The target was a putative quinol monooxygenase from Neorhodopirellula lusitana.

Target sequence: MPNKTKVIANIRAKVGKGAEFKLELEKLVEPSRGDAGCEHYELQADIKDSDHFFMIETWVNADALAAHVETSHFQNFIKGTEALMDNIEVSEVETVR

Starting antibody Fv, numbered sequentially along each chain: VH: EVKLEESGGGLVQPGGSMKLSCAASGFDVKDYRMDWVRQSPEKGLEWVAEIRNKADGGAIHYAESVKGRFTVSRDDSKSSVYLQMNSLRAEDTGIYYCSGSYFRYWGQGTLVTVSA VL: QVVLTQSPGIMSASPGEKVTITCSASSSVDSIYWFQQKPGTSPKLWIYSTIILESGVPARFRGSGSGTSYSLTISRMEAEDAATYYCQQSEDGSVTFGGGTKLEIK

This is the structural model for those sequences.
Amino acid sequence: MPNKTKVIANIRAKVGKGAEFKLELEKLVEPSRGDAGCEHYELQADIKDSDHFFMIETWVNADALAAHVETSHFQNFIKGTEALMDNIEVSEVETVR
Amino acid sequence: EVKLEESGGGLVQPGGSMKLSCAASGFDVKDYRMDWVRQSPEKGLEWVAEIRNKADGGAIHYAESVKGRFTVSRDDSKSSVYLQMNSLRAEDTGIYYCSGSYFRYWGQGTLVTVSA
Amino acid sequence: QVVLTQSPGIMSASPGEKVTITCSASSSVDSIYWFQQKPGTSPKLWIYSTIILESGVPARFRGSGSGTSYSLTISRMEAEDAATYYCQQSEDGSVTFGGGTKLEIK
């Protein structure tokens, strides 16, 4: 039954920092798509809240996802956005339909 | 459900040898990074060794305190990881945990006591 | 090697109290993991990449910091949060843990 590790990262910038934060999130996308085991990596923005974003991800397994967060591009993103980021909540999901 | 179960611990004299086993279930261990971590009242948590999955190059690294004395290995067909410990010292006493996927999975630990 | 120094070594907090535990690195690191451990059990990953809560971790927990200074904060202490917390760093295949902070409920 379980095959892939699918996550939705609920990402929130500090109030009013969304535009600047979006630029940093965009830099993360292509390097992450190149990580071993990445099958899908897509940035979405909340159309009603410019400080709110989602990352839609599919990984071959949990280890691939764990390795992804250890990459230099992910670590540089976390380090470089400290002043912009409010919160990231990661939900592990499965496809229902 | 992911489970890790360590075994092989016990009492051993200084200078002796012991081999620990870690049996994994609920995931395909061949695709996962695995680590050994030990714990004692005096030193707290102490990383011992890592063994990368084969697809990630299979690299092996050791803490300086155990380098040359301990050997980590894996047998993916048996879903198992091993820690061969030689030339044991009193300071190697502790609970040895098997940990997987960048420290996300943990077993219950197995006690190793190095004493005369 | 990077030495992680946790502060305080032991502390008590009443229910509802804000708790802050610090982790100082001897040289700059990219990020910190936090682990929770209760007596008689193995450690549990609690926070990874400095700020991200592991699945199932209550939202009252928060991680923060950069460079050499990191912290774990509990906005409102609950009895179940009583445990020992360890920070960890991983640079170039070399992993080190802090000495731990024992958090007790009053």

All structures and binding changes came from a computational model of the interface, not from measurement.

## Round 1

The first replacements were H:Ser101Asn/H:Arg104Lys/L:Tyr48Gly (H: and L: mark the heavy and light chains; target residues have no prefix). In CDR-H3, the serine had hydrogen-bonded to Asp63 and the arginine had rested on Ala66, while the framework tyrosine had covered Val69.

The set made for a far worse predicted binder and was dropped. No reliable binding pose emerged, so the cause could not be traced.

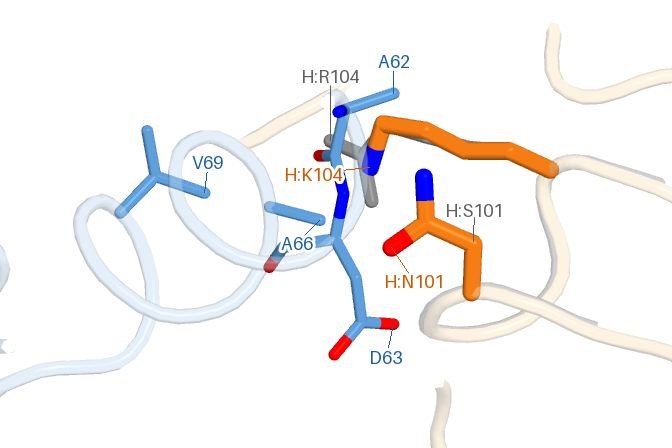
H:Ser101Asn/H:Arg104Lys overlaid on the earlier pose, with old side chains gray, new ones orange, and target Ala62, Asp63, Ala66 and Val69 blue. Each close-up shows one of several predicted models, with close polar atoms joined by dashes; some don't hold up in repeat predictions, and the text doesn't count them.

## Round 2

L:Tyr33Ala/L:Ser49Val replaced a CDR-L1 tyrosine hydrogen-bonded to Glu70 and a CDR-L2 serine that only grazed Val69, Phe74, Gln75 and Ile78.

The variant was predicted to bind more favorably, and it became the working design. The alanine made no stable contact, but the valine nestled against Val69, Phe74 and Ile78. Covering these nonpolar helical residues may have outweighed the lost hydrogen bond, although neither replacement was tested alone.

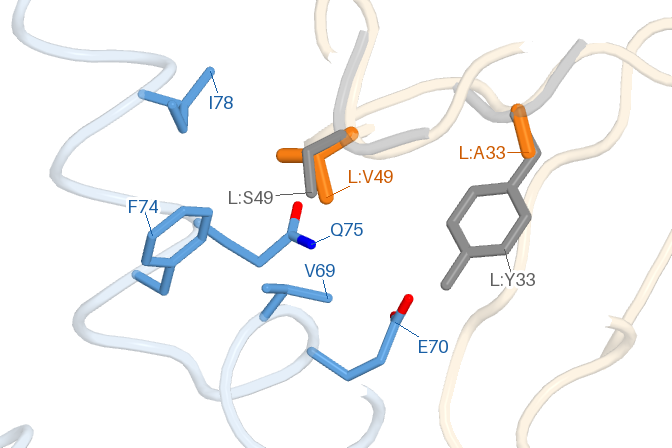
L:Tyr33Ala/L:Ser49Val beside target Val69, Glu70, Phe74 and Ile78.

## Round 3

H:Tyr32Asp/L:Tyr48Leu removed two aromatic rings, one in CDR-H1 against Asn61 and Asp63, the other against Val69.

Predicted affinity worsened sharply, and no dependable pose was found. A carboxylate near Asp63 could have been repelled, but the loss of either ring may also have mattered.

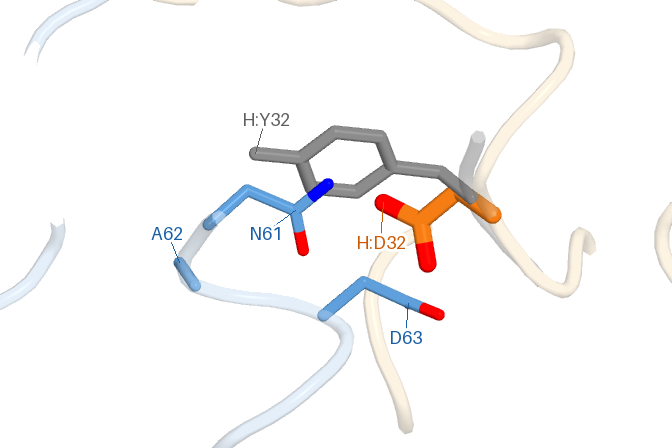
H:Tyr32Asp overlaid on the earlier pose, near target Asn61, Ala62 and Asp63.

## Round 4

H:Tyr32Phe removed only the hydroxyl from the tyrosine lying against Asn61 and Asp63.

With phenylalanine in the sequence, computed affinity was lower. The ring now met Ala62 and Asp63 but left Asn61, and H:Tyr102 lost its contact with Asp63. The hydroxyl probably helped seat the heavy-chain loops, and tyrosine was retained.

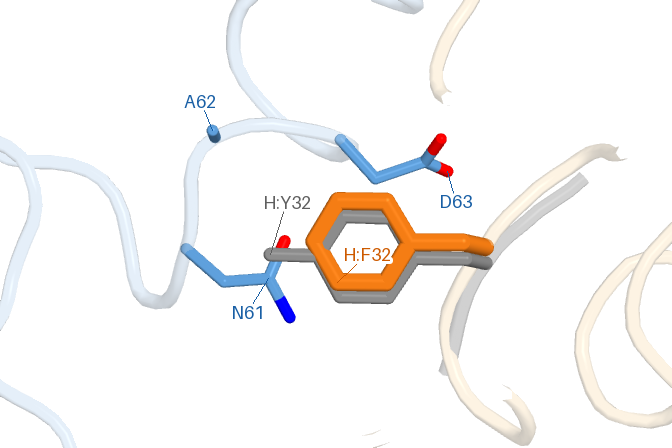
H:Tyr32Phe beside target Asn61, Ala62 and Asp63.

## Round 5

L:Asp30Phe replaced a CDR-L1 aspartate that touched Gln75 and formed a salt bridge with Lys79.

Modelled binding was much weaker, with no credible pose. Phenylalanine cannot pair with lysine's charge as a carboxylate does, and its bulk may also have fitted poorly among these polar side chains.

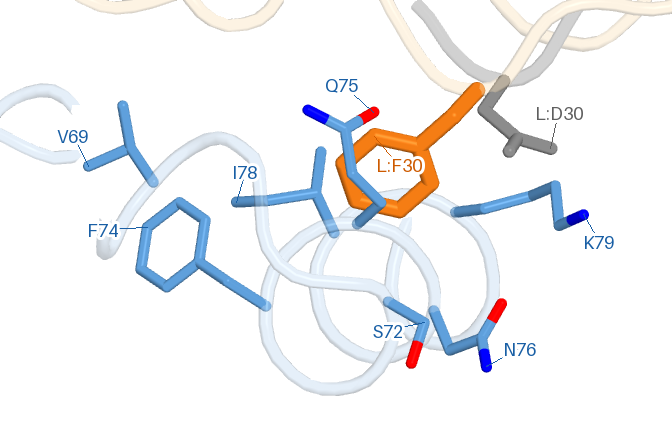
L:Asp30Phe overlaid on the earlier pose, near target Gln75, Ile78 and Lys79.

## Round 6

L:Ala33Tyr/L:Val49Ser/L:Ser94Thr reversed round 2 and added a CDR-L3 replacement. Of the outgoing residues, only the valine had steady contacts, with Val69, Phe74 and Ile78.

The combination made for a worse predicted binder. Tyrosine regained its hydrogen bond to Glu70, but serine scarcely reached the nonpolar patch, and threonine found no partner. The recovered bond apparently did not repay the lost packing.

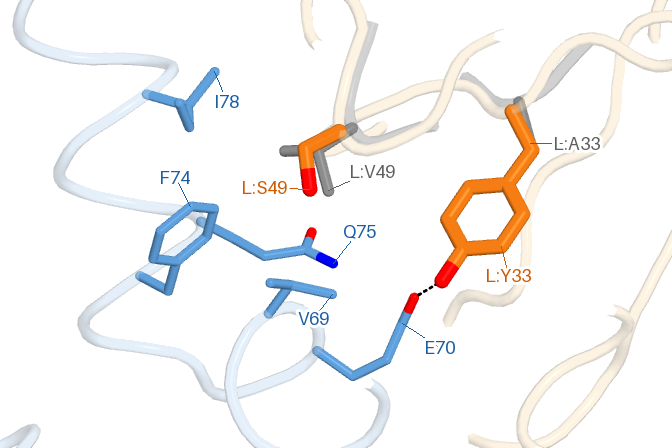
L:Ala33Tyr/L:Val49Ser beside target Val69, Glu70, Phe74 and Ile78.

## Round 7

L:Ala33Tyr/L:Val49Ser/L:Glu91Asp again took valine off the nonpolar patch, this time also shortening a CDR-L3 glutamate that had no stable contact.

Simulations predicted that the variant would bind less favorably than the working design. The Glu70 hydrogen bond returned and H:Tyr32 gained one to the Ala62 backbone, but serine merely brushed the patch and aspartate stayed unengaged. Two similar results pointed to the shared reversal as the likely cause.

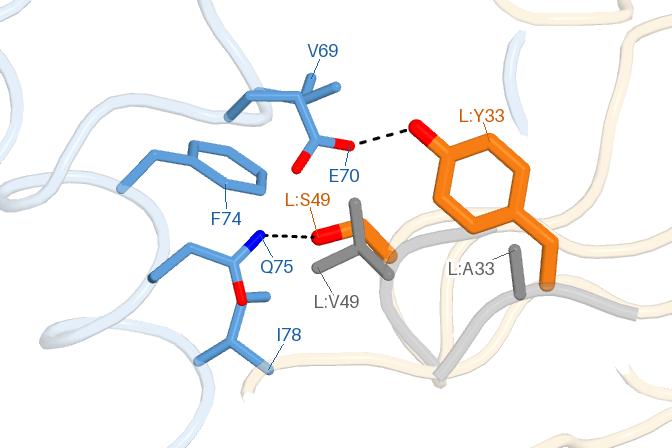
L:Ala33Tyr/L:Val49Ser with target Val69, Glu70, Phe74, Gln75 and Ile78.

## Round 8

H:Tyr32Thr/L:Val49Thr replaced the ring on Asn61 and Asp63 and the valine on Val69, Phe74 and Ile78.

Predicted affinity fell steeply. H:Thr32 kept only Asp63, and L:Thr49 lost Val69. Other contacts shifted, including a new backbone hydrogen bond between L:Leu53 and Ile88. Threonine is smaller than tyrosine and more polar than valine, so poorer packing at either site could have been responsible.

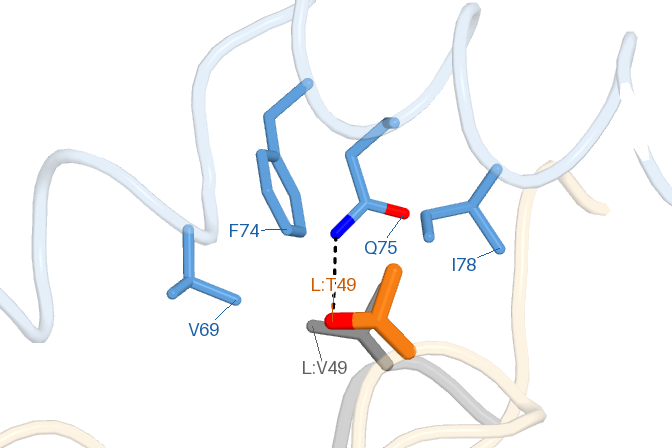
L:Val49Thr beside target Val69, Phe74, Gln75 and Ile78.

## Round 9

Next came H:Arg33Lys/H:Tyr105Gly/L:Tyr48Trp. The CDR-H1 arginine had a backbone hydrogen bond to Asp63, H:Tyr105 skimmed Ala62, and L:Tyr48 lay on Val69.

Once these replacements were in place, expected affinity was far lower and the pose uncertain. Every variant lacking L:Tyr48 had fared badly, suggesting a specific fit, though each carried other replacements.

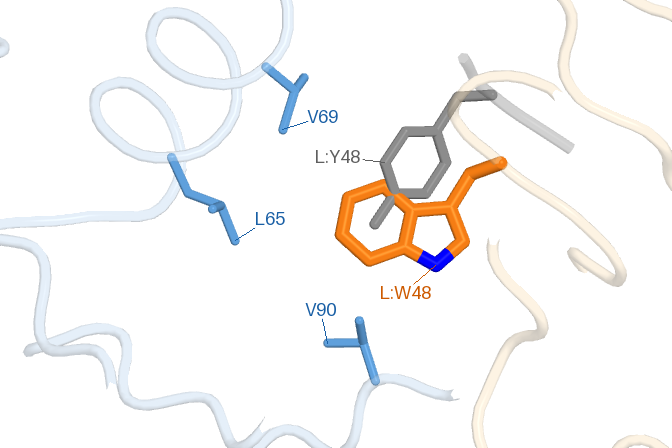
L:Tyr48Trp near target Leu65, Val69 and Val90.

## Round 10

H:Ser101Ala removed the CDR-H3 hydroxyl that hydrogen-bonded to Asp63.

Predicted binding was stronger, and the alanine joined the working design. It touched Asp63 and Ala66 only lightly, while L:Leu53 and L:Ser55 gained hydrogen bonds to the backbones of Ile88 and Glu92. The serine's bond may have been worth little after the cost of shedding water, and its removal perhaps let the Fv settle differently.

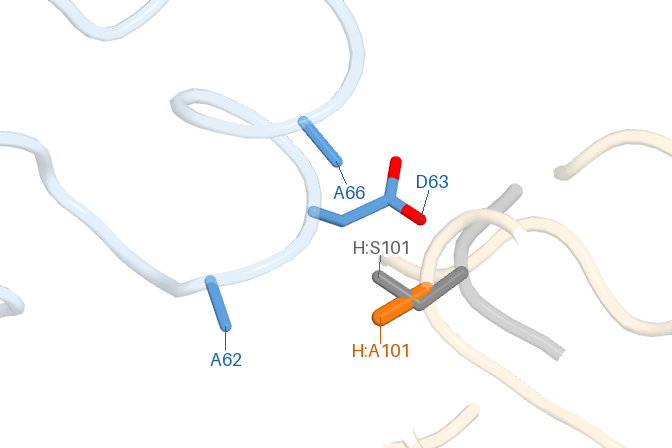
H:Ser101Ala beside target Ala62, Asp63 and Ala66.

## Round 11

H:Tyr102Ile replaced a CDR-H3 ring that stretched across Asp63, Ala66, Ala67 and Glu70.

It made for an essentially unchanged predicted binder, so tyrosine stayed. Isoleucine held only Ala66, while H:Ala101 gained contact with Ala62 and L:Ser55 with Ser91. Either the ring's broad footprint contributed little or these adjustments compensated.

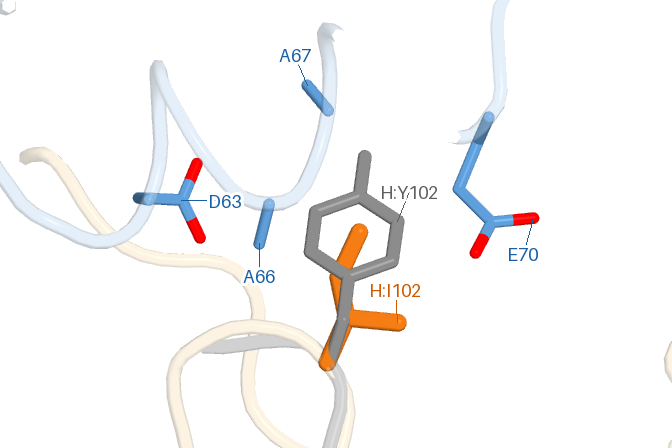
H:Tyr102Ile beside target Asp63, Ala66, Ala67 and Glu70.

## Round 12

L:Ala33Lys placed a long, positively charged side chain near Glu70, where alanine had made no lasting contact.

The variant was computed to bind far less favorably than the working design and was set aside. No trustworthy pose was available to explain why; a nearby opposite charge was evidently not enough.

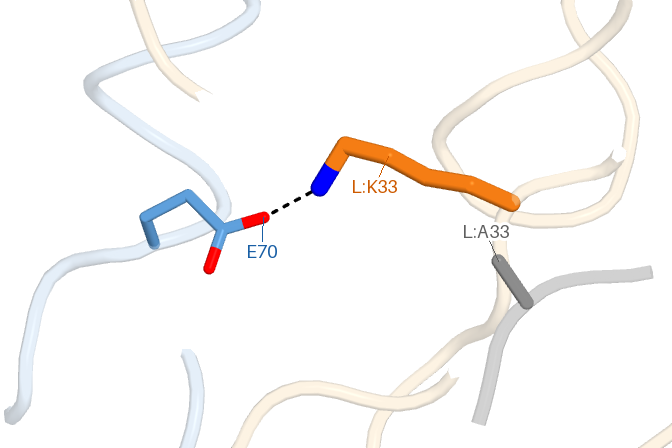
L:Ala33Lys near target Glu70.

## Round 13

H:Val29Leu/H:Asp56Asn/L:Ala33Lys combined the same lysine with replacements in CDR-H1 and CDR-H2. None of the outgoing residues had steadily touched the target.

Computed affinity improved, and all three entered the working design. The lysine formed a salt bridge with Glu70, the asparagine grazed Ala36 and Asp63, and the leucine stayed unengaged. L:Ile52 reached Val90, while the two hydrogen bonds gained in round 10 disappeared.

Since lysine alone had fared badly, one or both heavy-chain replacements apparently changed its context. Removing a negative charge near Asp63 was a plausible but untested contribution.

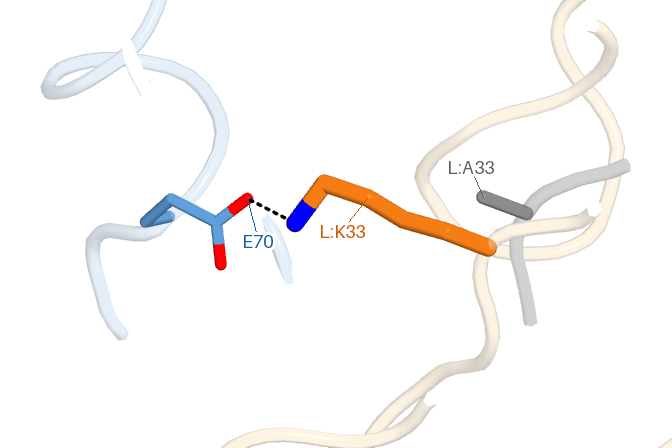
L:Ala33Lys in the triple variant, with target Glu70.

## Round 14

H:Arg33His/H:Tyr102Arg/H:Arg104Lys replaced the arginine bonded to Asp63, the ring spanning Asp63 to Glu70, and an arginine by then without a steady partner.

Modelled binding was much weaker. H:Arg102 and H:Lys104 formed salt bridges with Glu70 and Glu92, but H:His33 lacked the backbone hydrogen bond and L:Ile52 left Val90. Exposed salt bridges often yield little, and these probably could not offset the losses.

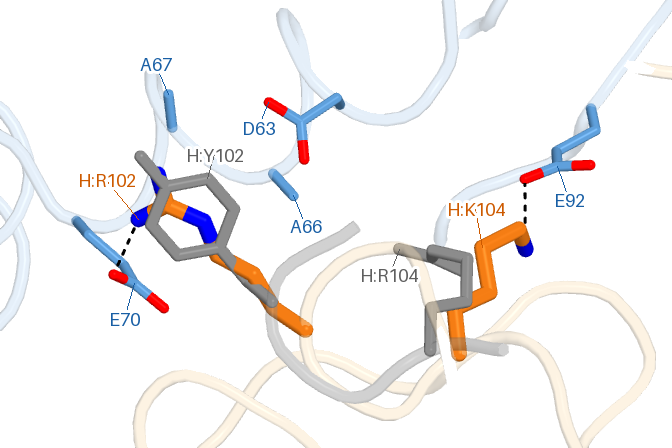
H:Tyr102Arg/H:Arg104Lys with target Asp63, Ala66, Glu70 and Glu92.

## Round 15

H:Arg104Leu/L:Asp30Ser exchanged the unengaged CDR-H3 arginine and the aspartate paired with Lys79.

The pair made for a far worse predicted binder. Leucine brushed Ala62, serine touched Gln75 without replacing the salt bridge, and H:Tyr32 lost its hydrogen bond to the Ala62 backbone. Together with round 5, this implicated the missing charge, though leucine could have contributed.

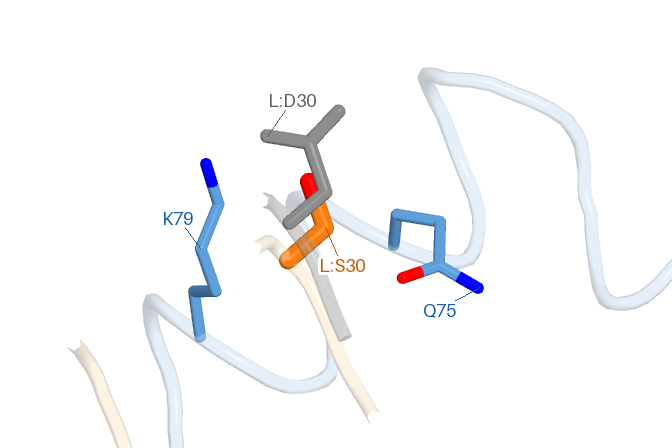
L:Asp30Ser beside target Gln75 and Lys79.

## Round 16

H:Asp31Tyr/H:Asn53His/H:Tyr102Val altered two residues at the fringe of Asp63 and the ring lying across Asp63, Ala66, Ala67 and Glu70.

The variant was predicted to bind about as favorably as the working design, which was kept. Both fringe contacts remained slight, and valine rested on Ala66 and Glu70. As in round 11, a branched nonpolar side chain seemed adequate there.

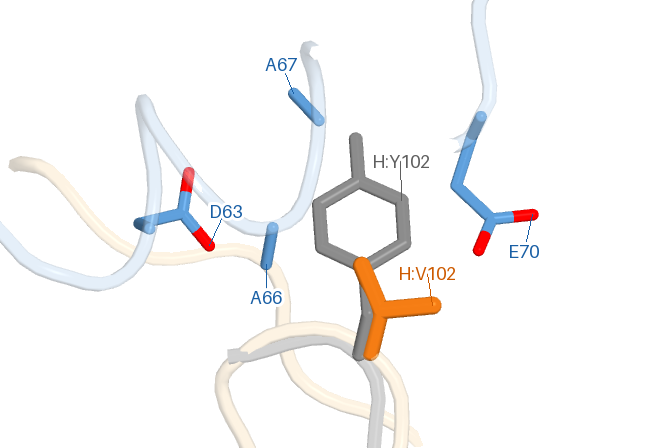
H:Tyr102Val beside target Asp63, Ala66, Ala67 and Glu70.

## The resulting design

The best design, from round 13, carried H:Val29Leu/H:Asp56Asn/H:Ser101Ala/L:Tyr33Lys/L:Ser49Val and was predicted to bind far better than the starting Fv.

Final sequence: VH: EVKLEESGGGLVQPGGSMKLSCAASGFDLKDYRMDWVRQSPEKGLEWVAEIRNKANGGAIHYAESVKGRFTVSRDDSKSSVYLQMNSLRAEDTGIYYCSGAYFRYWGQGTLVTVSA VL: QVVLTQSPGIMSASPGEKVTITCSASSSVDSIKWFQQKPGTSPKLWIYVTIILESGVPARFRGSGSGTSYSLTISRMEAEDAATYYCQQSEDGSVTFGGGTKLEIK

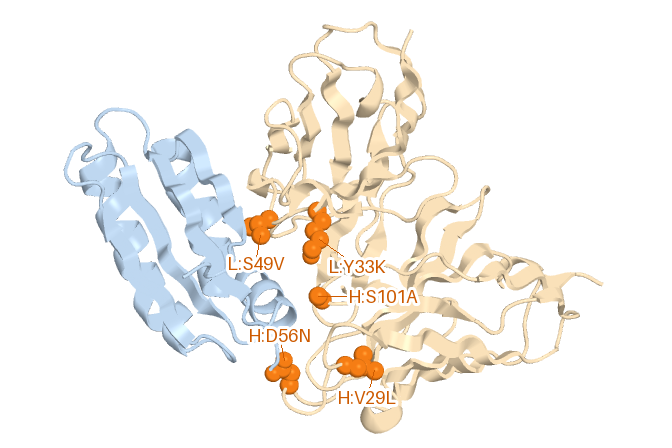
The final complex, with the target pale blue, the binder pale orange and the replaced side chains as orange spheres.

The predictions favored nonpolar cover for Val69, Phe74 and Ile78, extending to Met85 and the strand residues Ile88 and Val90. L:Tyr48, L:Val49, L:Ile51 and L:Ile52 supplied it. Nearby, L:Asp30 paired with Lys79 and L:Ser31 hydrogen-bonded to Gln75. L:Lys33 paired with Glu70, but was favored only alongside H:Val29Leu/H:Asp56Asn.

Around Asp63, the preferred arrangement kept H:Tyr32 with its hydroxyl, the backbone hydrogen bond of H:Arg33, and a small, nonpolar H:Ala101. H:Tyr102 could give way to isoleucine or, in combination, valine. The predictions disfavored variants that put polar residues in place of L:Val49, removed the charge of L:Asp30, or replaced H:Tyr32, H:Arg33 or L:Tyr48, even when new hydrogen bonds or salt bridges appeared elsewhere.